# Mutations in a minibinder against an oomycete 5'-deoxynucleotidase

A phenylalanine sits at the center of a largely helical site on this 5'-deoxynucleotidase from Oomycota, with nonpolar side chains beside it and charged ones around them. The binder is a 65-residue miniprotein. Every structure and outcome here is computed by a prediction model, and none is measured in an assay.

Target sequence: MATGAKALSAIEFLRLCGRLKTLKRTGWVNNKVALPESVADHMYRMSMCCMLLDDANETVNRSKQCIKMAIVHDLAESLVGDITPHDGVADVDKHRMEKEALDEICSTLKDTSSAEEIRSLWNEYEAGSTEEAKIVKDFDKFEMILQADDYERGGCSTL

Starting binder: MSKTEIYKRKNGKELSNMLESILDNFYDHKIVEALIDRPSDDGDSFTLRVVVEKLEKNRKRRKKQ

Predicted structure:
């Protein structure tokens, strides 16, 4: 690192990412699961789902793109929380709040190529028009179903 | 042109069967909806609503020209 300011900026970004490790998934909290997973737990297993993709005959590394997208798709929740349909927030307002949060998070990295890539991946996921984004949205849903199965196998711990 | 299936989870074996089916068909179906519908009254299981739709193209075949 050329200066302590660059290292400090990276640490600030990583502290924001770290909030996801303790942010509980609202859907499980609302359903009174005793030990609900964090948002980071969810994103991790989504990225592992993407590791399973078969990308034979493809010059673009689809699984690599999907893995990165899964890791960043909920990053805005570190600032705005896990907003659900039950919160009474219109979709357009949710998107605006999350976009503003993502821009704030990425601003800690300034104009780096990392900041540009994170913004691009997040926007691609939100738009949902590429095959990669559609795949990641499917794994988002699949991971939730798998997590429900895990809770039932452990004796669904609702309080 | 699309087929939709709605699942209600009942117990762990049935949910495992649903998960296996989703993966077996992953490249020619998409998951349109997956919601926790409500917890069961006894707290032992979740009621989930899962809707899948058959894709017109198998997404494993991404070849252009």
């Amino acid at each position: 690192m050329a200066t302590g300011a660059k290292a400090l900026s990276a640490i600030e970004f990583l502290r924001l990412c770290g909030r996801l490790k303790t942010l509980k998934r609202t859907g499980w909290v609302n359903n009174k699961v005793a030990l609900p997973e964090s948002v980071a737990d969810h994103m991790y297993r989504m990225s592992m789902c993407c590791m399973l993709l078969d990308d034979a005959n493809e010059t673009v590394n689809r699984s690599k793109q999907c893995i990165k997208m899964a890791i960043v798709h909920d990053l805005a929740e570190s600032l705005v929380g896990d907003i659900t349909p039950h919160d009474g927030v219109a979709d357009v307002d949710k998107h605006r709040m999350e976009k503003e949060a993502l821009d704030e998070i990425c601003s800690t990295l300034k104009d780096t190529s990392s900041a540009e890539e994170i913004r691009s991946l997040w926007n691609e996921y939100e738009a949902g028009s590429t095959e990669e984004a559609k795949i990641v949205k499917d794994f988002d849903k699949f991971e939730m179903i798998l997590q429900a199965d895990d809770y039932e196998r452990g004796g669904c711990s609702t309080l | 042109m699309s087929k939709t299936e709605i699942y209600k989870r009942k117990n762990g074996k049935e949910l495992s069967n649903m998960l296996e089916s989703i993966l077996d068909n992953f490249y020619d179906h998409k998951i349109v909806e997956a919601l926790i519908d409500r917890p069961s009254d006894d707290g032992d299981s979740f009621t989930l609503r899962v809707v899948v739709e058959k894709l017109e193209k198998n997404r494993k075949r991404r070849k252009k020209q």

That phenylalanine is the target's Phe142, which meets Leu19, Ile22 and Leu23 of the binder's helix and Ile31 of its second strand. Each design mutates the best design so far, initially the starting binder, and is compared with it.

Design 1. F46W enlarges a binder loop residue that nestles among the target's Trp28, Val33, Ala148, Tyr151 and Glu152, with a backbone hydrogen bond to Glu152. The model says the mutation greatly weakens the interface. No reliable pose emerges, perhaps because the pocket fits a phenyl ring but not the larger indole.

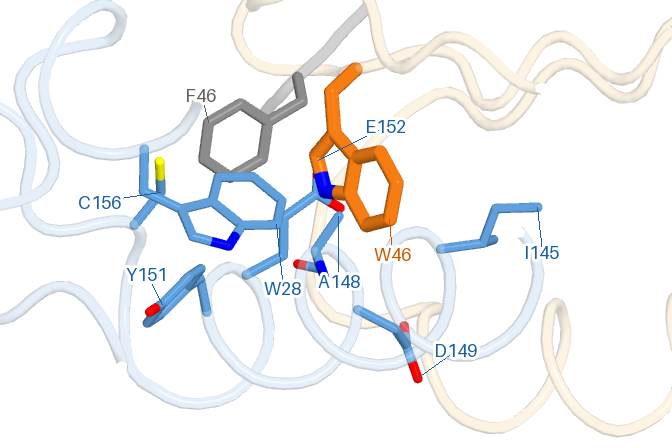
F46W near the target's Trp28, Tyr151 and Glu152, with the old side chain gray, the new one orange and target residues blue. Dashes in these pictures mark polar contacts in a single prediction; the discussion ignores those that don't recur across predictions.

Design 2. I36D/D44E changes the binder's Ile36, which rests on the target's Trp28 and Met144 from the second strand, and loop residue Asp44, which grazes the target's Glu152 and Cys156. The mutant should bind far less avidly than the best design so far. Its placement is uncertain. A carboxylate against nonpolar surface is a plausible cause, but the two mutations are not separated.

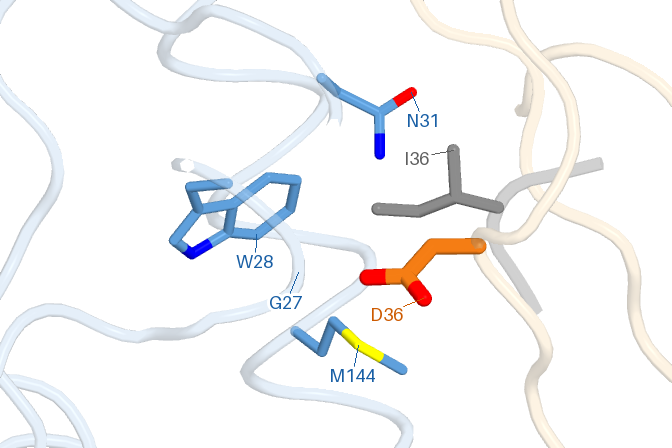
I36D near the target's Trp28, Asn31 and Met144.

Design 3. I31Q alters the binder's Ile31, which lies against the target's Asp138, Lys141 and Phe142 and hydrogen-bonds to the first two through its backbone. It is flagged as probably much looser. The model cannot settle on a pose. Glutamine has the same backbone groups, so the likely loss is the branched, nonpolar side chain that seats them.

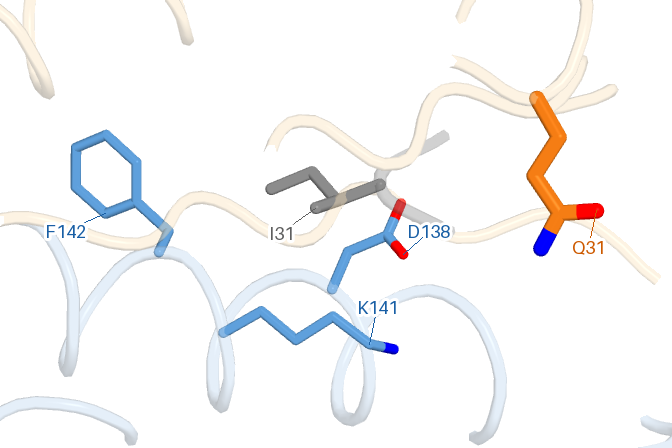
I31Q beside the target's Asp138, Lys141 and Phe142.

Design 4. Y27G removes a side chain on the binder's helix that touches the target's Leu53 and hydrogen-bonds to the backbone of its Asp54. The model predicts a far weaker interface. It offers no dependable pose. Glycine can supply neither side-chain interaction and may also destabilize the helix.

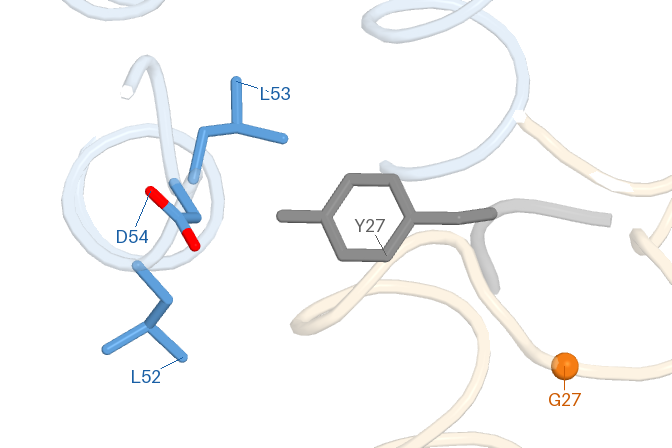
Y27G beside the target's Leu53 and Asp54.

Design 5. I36K/K63L replaces the binder's Ile36, on the target's Trp28 and Met144, and Lys63, which brushes the target's Asn57. This mutant is expected to bind much less avidly. The complex is poorly defined. Together with design 2, this suggests that position 36 tolerates neither charge, though each test carries a second mutation.

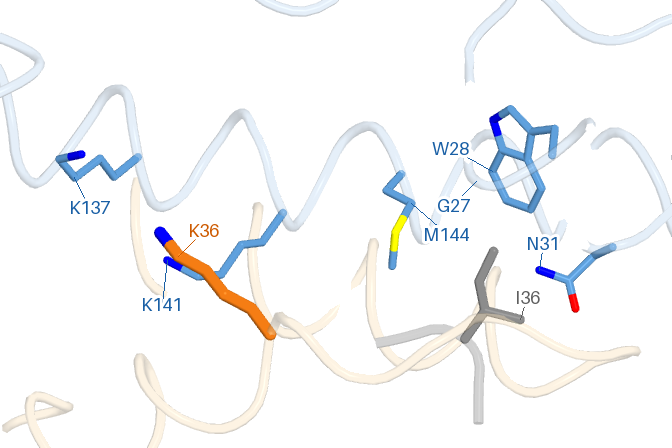
I36K near the target's Trp28, Lys141 and Met144.

Design 6. L19V/A34I changes the binder's Leu19, set against the target's Phe142, Ile145, Leu146 and Asp149, and Ala34, which faces the target's Lys141 and Ile145 from the second strand. The pair is flagged as probably far looser. No trustworthy pose results. Valine may leave a gap and isoleucine may crowd its neighbors; either could be responsible.

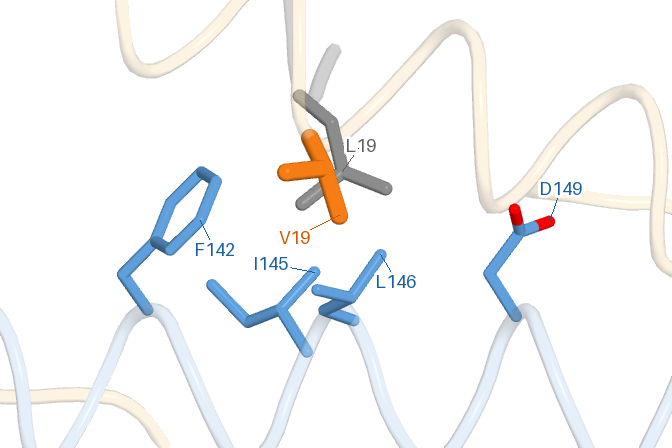
L19V beside the target's Phe142, Ile145, Leu146 and Asp149.

Design 7. K30S/R38Y replaces the binder's Lys30, a strand residue just reaching the target's Asp138, and Arg38, a loop residue skimming the target's Asn31. The model says the interface weakens sharply. The pose is unresolved, and such marginal original contacts do not explain so large an effect.

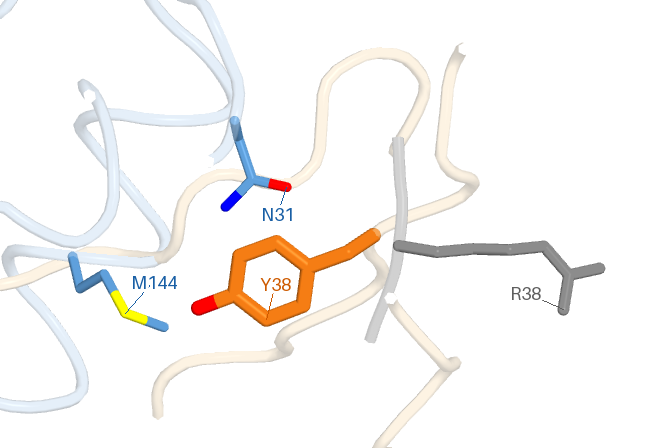
R38Y near the target's Asn31 and Met144.

Design 8. K30R changes only the binder's Lys30, at the edge of the target's Asp138. The mutant should bind more avidly, and it becomes the best design so far. Arg30 forms a salt bridge with the target's Glu131 and lies along its Lys134. The longer reach and broad guanidinium group probably gain more from the acid than they lose to the nearby like charge.

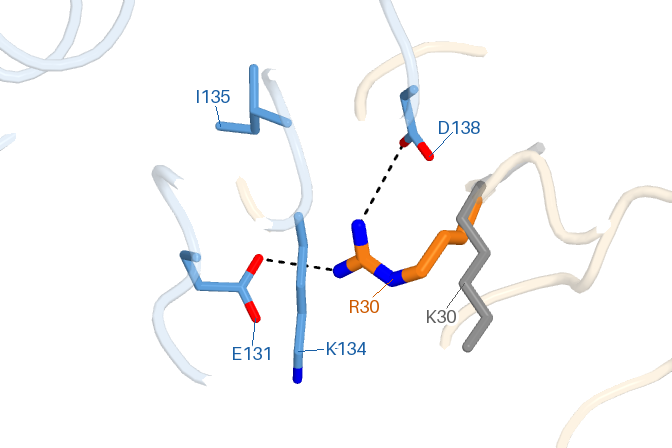
K30R among the target's Glu131, Lys134, Ile135 and Asp138.

Design 9. L19H puts a polar ring in place of the binder's Leu19, which contacts the target's Phe142, Ile145, Leu146 and Asp149. The prediction flags it as probably looser. His19 loses Ile145 but keeps the others, and the binder's Ser16 gains a backbone hydrogen bond to Asp149. In keeping with design 6, this mostly hydrophobic patch seems to prefer leucine's shape and nonpolar character.

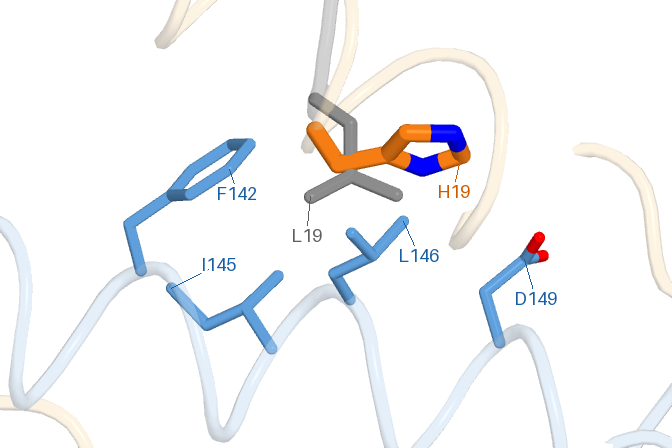
L19H against the target's Phe142, Ile145, Leu146 and Asp149.

Design 10. E14S/D44K changes the binder's Glu14, in the helix, and Asp44, in a loop; neither has a lasting target contact in the best design so far. The model says the pair strengthens the interface, so both mutations are carried forward with K30R. Ser14 stays clear of the target, while Lys44 grazes its Tyr151 and Glu152. The binder's Ser40 gains contact and a backbone hydrogen bond with the target's Asn31, and Ile36 leaves the target's Met144. Shedding negative charge near an acidic surface may help, but neither mutation can be credited alone.

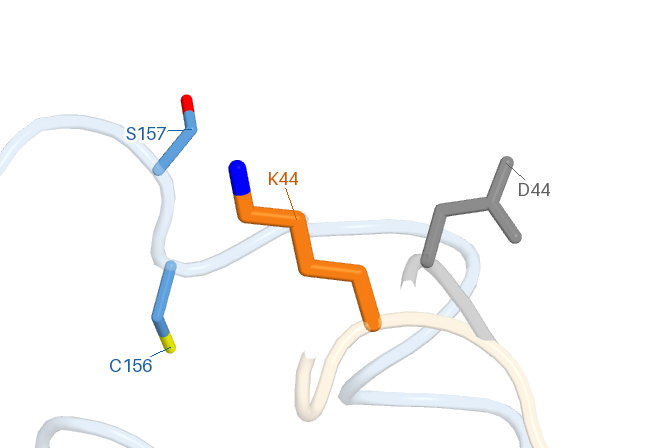
D44K near the target's Cys156 and Ser157.

Design 11. L15R replaces Leu15 of the binder's helix, which leans on the target's Ala148 and Asp149. The mutant should bind less avidly than the best design so far. Arg15 gains a salt bridge to the target's Glu152 and a backbone hydrogen bond to Asp149 but gives up Ala148. Other contacts shift, and the binder's Ser40 parts from the target's Asn31. The new polar bonds apparently do not repay these losses here.

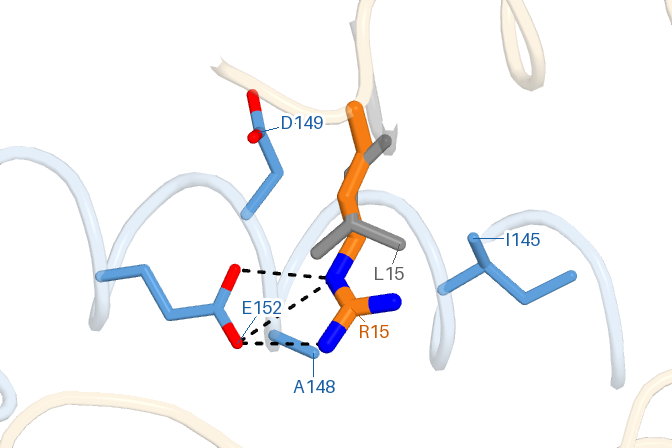
L15R near the target's Ala148, Asp149 and Glu152.

Design 12. D37S changes a binder loop residue with no persistent target contact. It is flagged as probably looser. Ser37 brushes the target's Asn31, which gains a hydrogen bond from the backbone of the binder's Arg38 but loses Ile36 and Ser40; Ile36 returns to the target's Met144. Asp37 may therefore help by shaping its own loop.

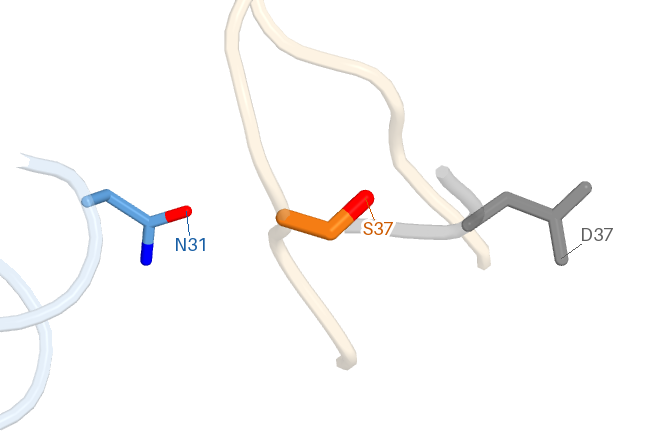
D37S beside the target's Asn31.

Design 13. K10L replaces a binder loop lysine that lightly touches the target's Glu152. The model predicts a weakened interface. Leu10 makes no steady contact. Despite some gains elsewhere, the binder's Ser40 loses the target's Asn31, and its Arg59 loses a backbone hydrogen bond to the target's Arg62. Weaker attraction to the acidic edge of the site may contribute.

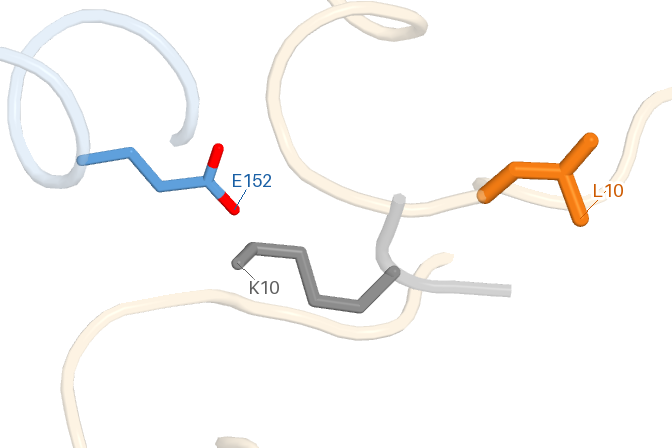
K10L near the target's Glu152.

Design 14. D24E lengthens an acidic side chain on the binder's helix that has no regular contact with the target. The mutant should bind about as well as the best design so far, which is retained. Glu24 also stays off the target, and keeping the charge presumably leaves little else to change.

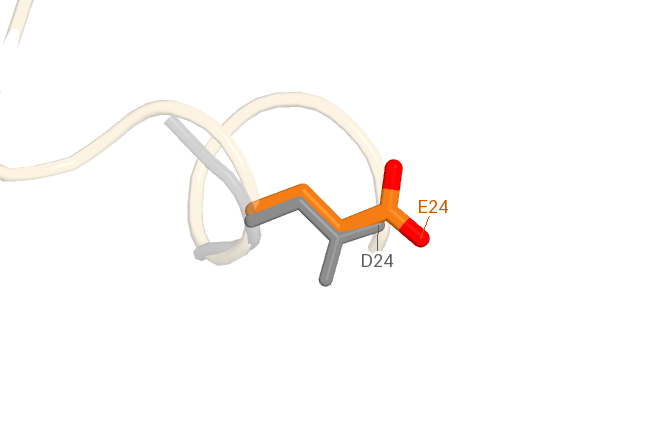
D24E, with no target residue close enough to draw.

Design 15. I36Y/R62I changes the binder's Ile36, now against the target's Trp28 and Asn31, and the binder's Arg62, which skims the target's Asn57. The pair is flagged as probably looser. Tyr36 hydrogen-bonds to Asn31 but leaves Trp28, and Ile62 makes no lasting contact. The binder's Ser40 loses Asn31, and its Lys60 trades a salt bridge with the target's Asp54 for one with Glu58. Position 36 again seems best suited to isoleucine, although R62I may share the cost.

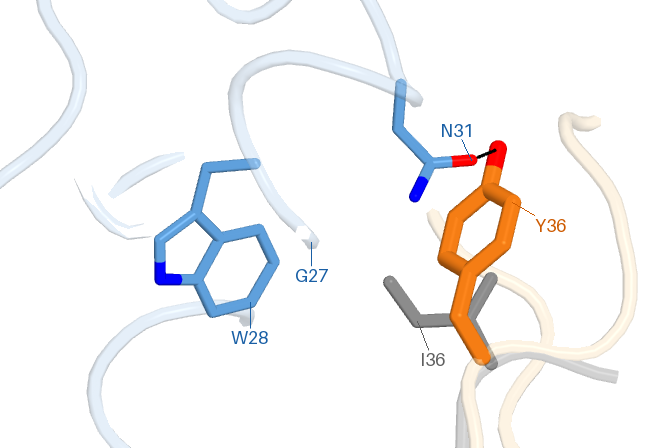
I36Y beside the target's Trp28 and Asn31.

Design 16. L15R/H29F changes the binder's Leu15, on the target's Ala148 and Asp149, and His29, a strand residue grazing the target's Asp138. The model says the interface is about as strong as before, and the pair is not adopted. Arg15 again bridges to the target's Glu152, Phe29 still only grazes Asp138, and the binder's Leu48 gains the target's Met144 and Ala148. Comparison with design 11 suggests that H29F offsets the cost of L15R, though its own contacts do not show how.

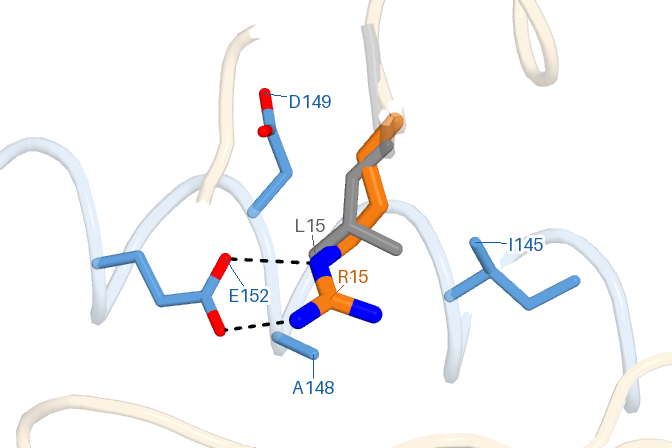
L15R near the target's Ile145, Ala148, Asp149 and Glu152.

The best design overall is design 10, which carries E14S/K30R/D44K. Its interface is modelled with confidence, and it is predicted to bind far more strongly than the starting binder.

Final binder: MSKTEIYKRKNGKSLSNMLESILDNFYDHRIVEALIDRPSDDGKSFTLRVVVEKLEKNRKRRKKQ

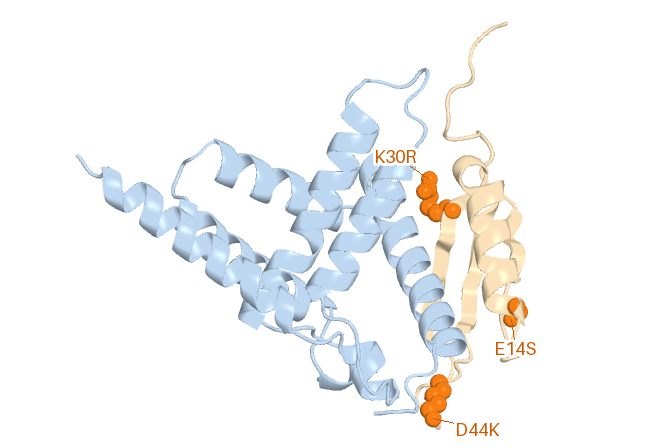
The whole final complex, with the target pale blue, the binder pale orange and the side chains that differ from the start as orange spheres.

The predictions favor a closely fitted nonpolar core. The binder's Leu19 and Ile31, with Ile22 and Leu23, cover the target's Phe142 and its neighbors. Phenylalanine suits binder position 46 in the pocket by the target's Trp28 and Tyr151, and tyrosine suits position 27 at the target's Leu53 and Asp54. Less directly, because they were mutated only in pairs, the results support a small residue at binder position 34 and isoleucine at 36.

At the rim, the predictions favor positive charge toward the target's acids: arginine at binder position 30, which finally bridges both Glu131 and Asp138, and lysine at 10 and possibly 44 near Glu152. They also favor keeping the binder's Asp37 and the loop arrangement that holds its Ser40 on the target's Asn31. They disfavor polar or charged side chains in the core, extra bulk at position 46, and giving up a nonpolar contact merely to gain a salt bridge or hydrogen bond.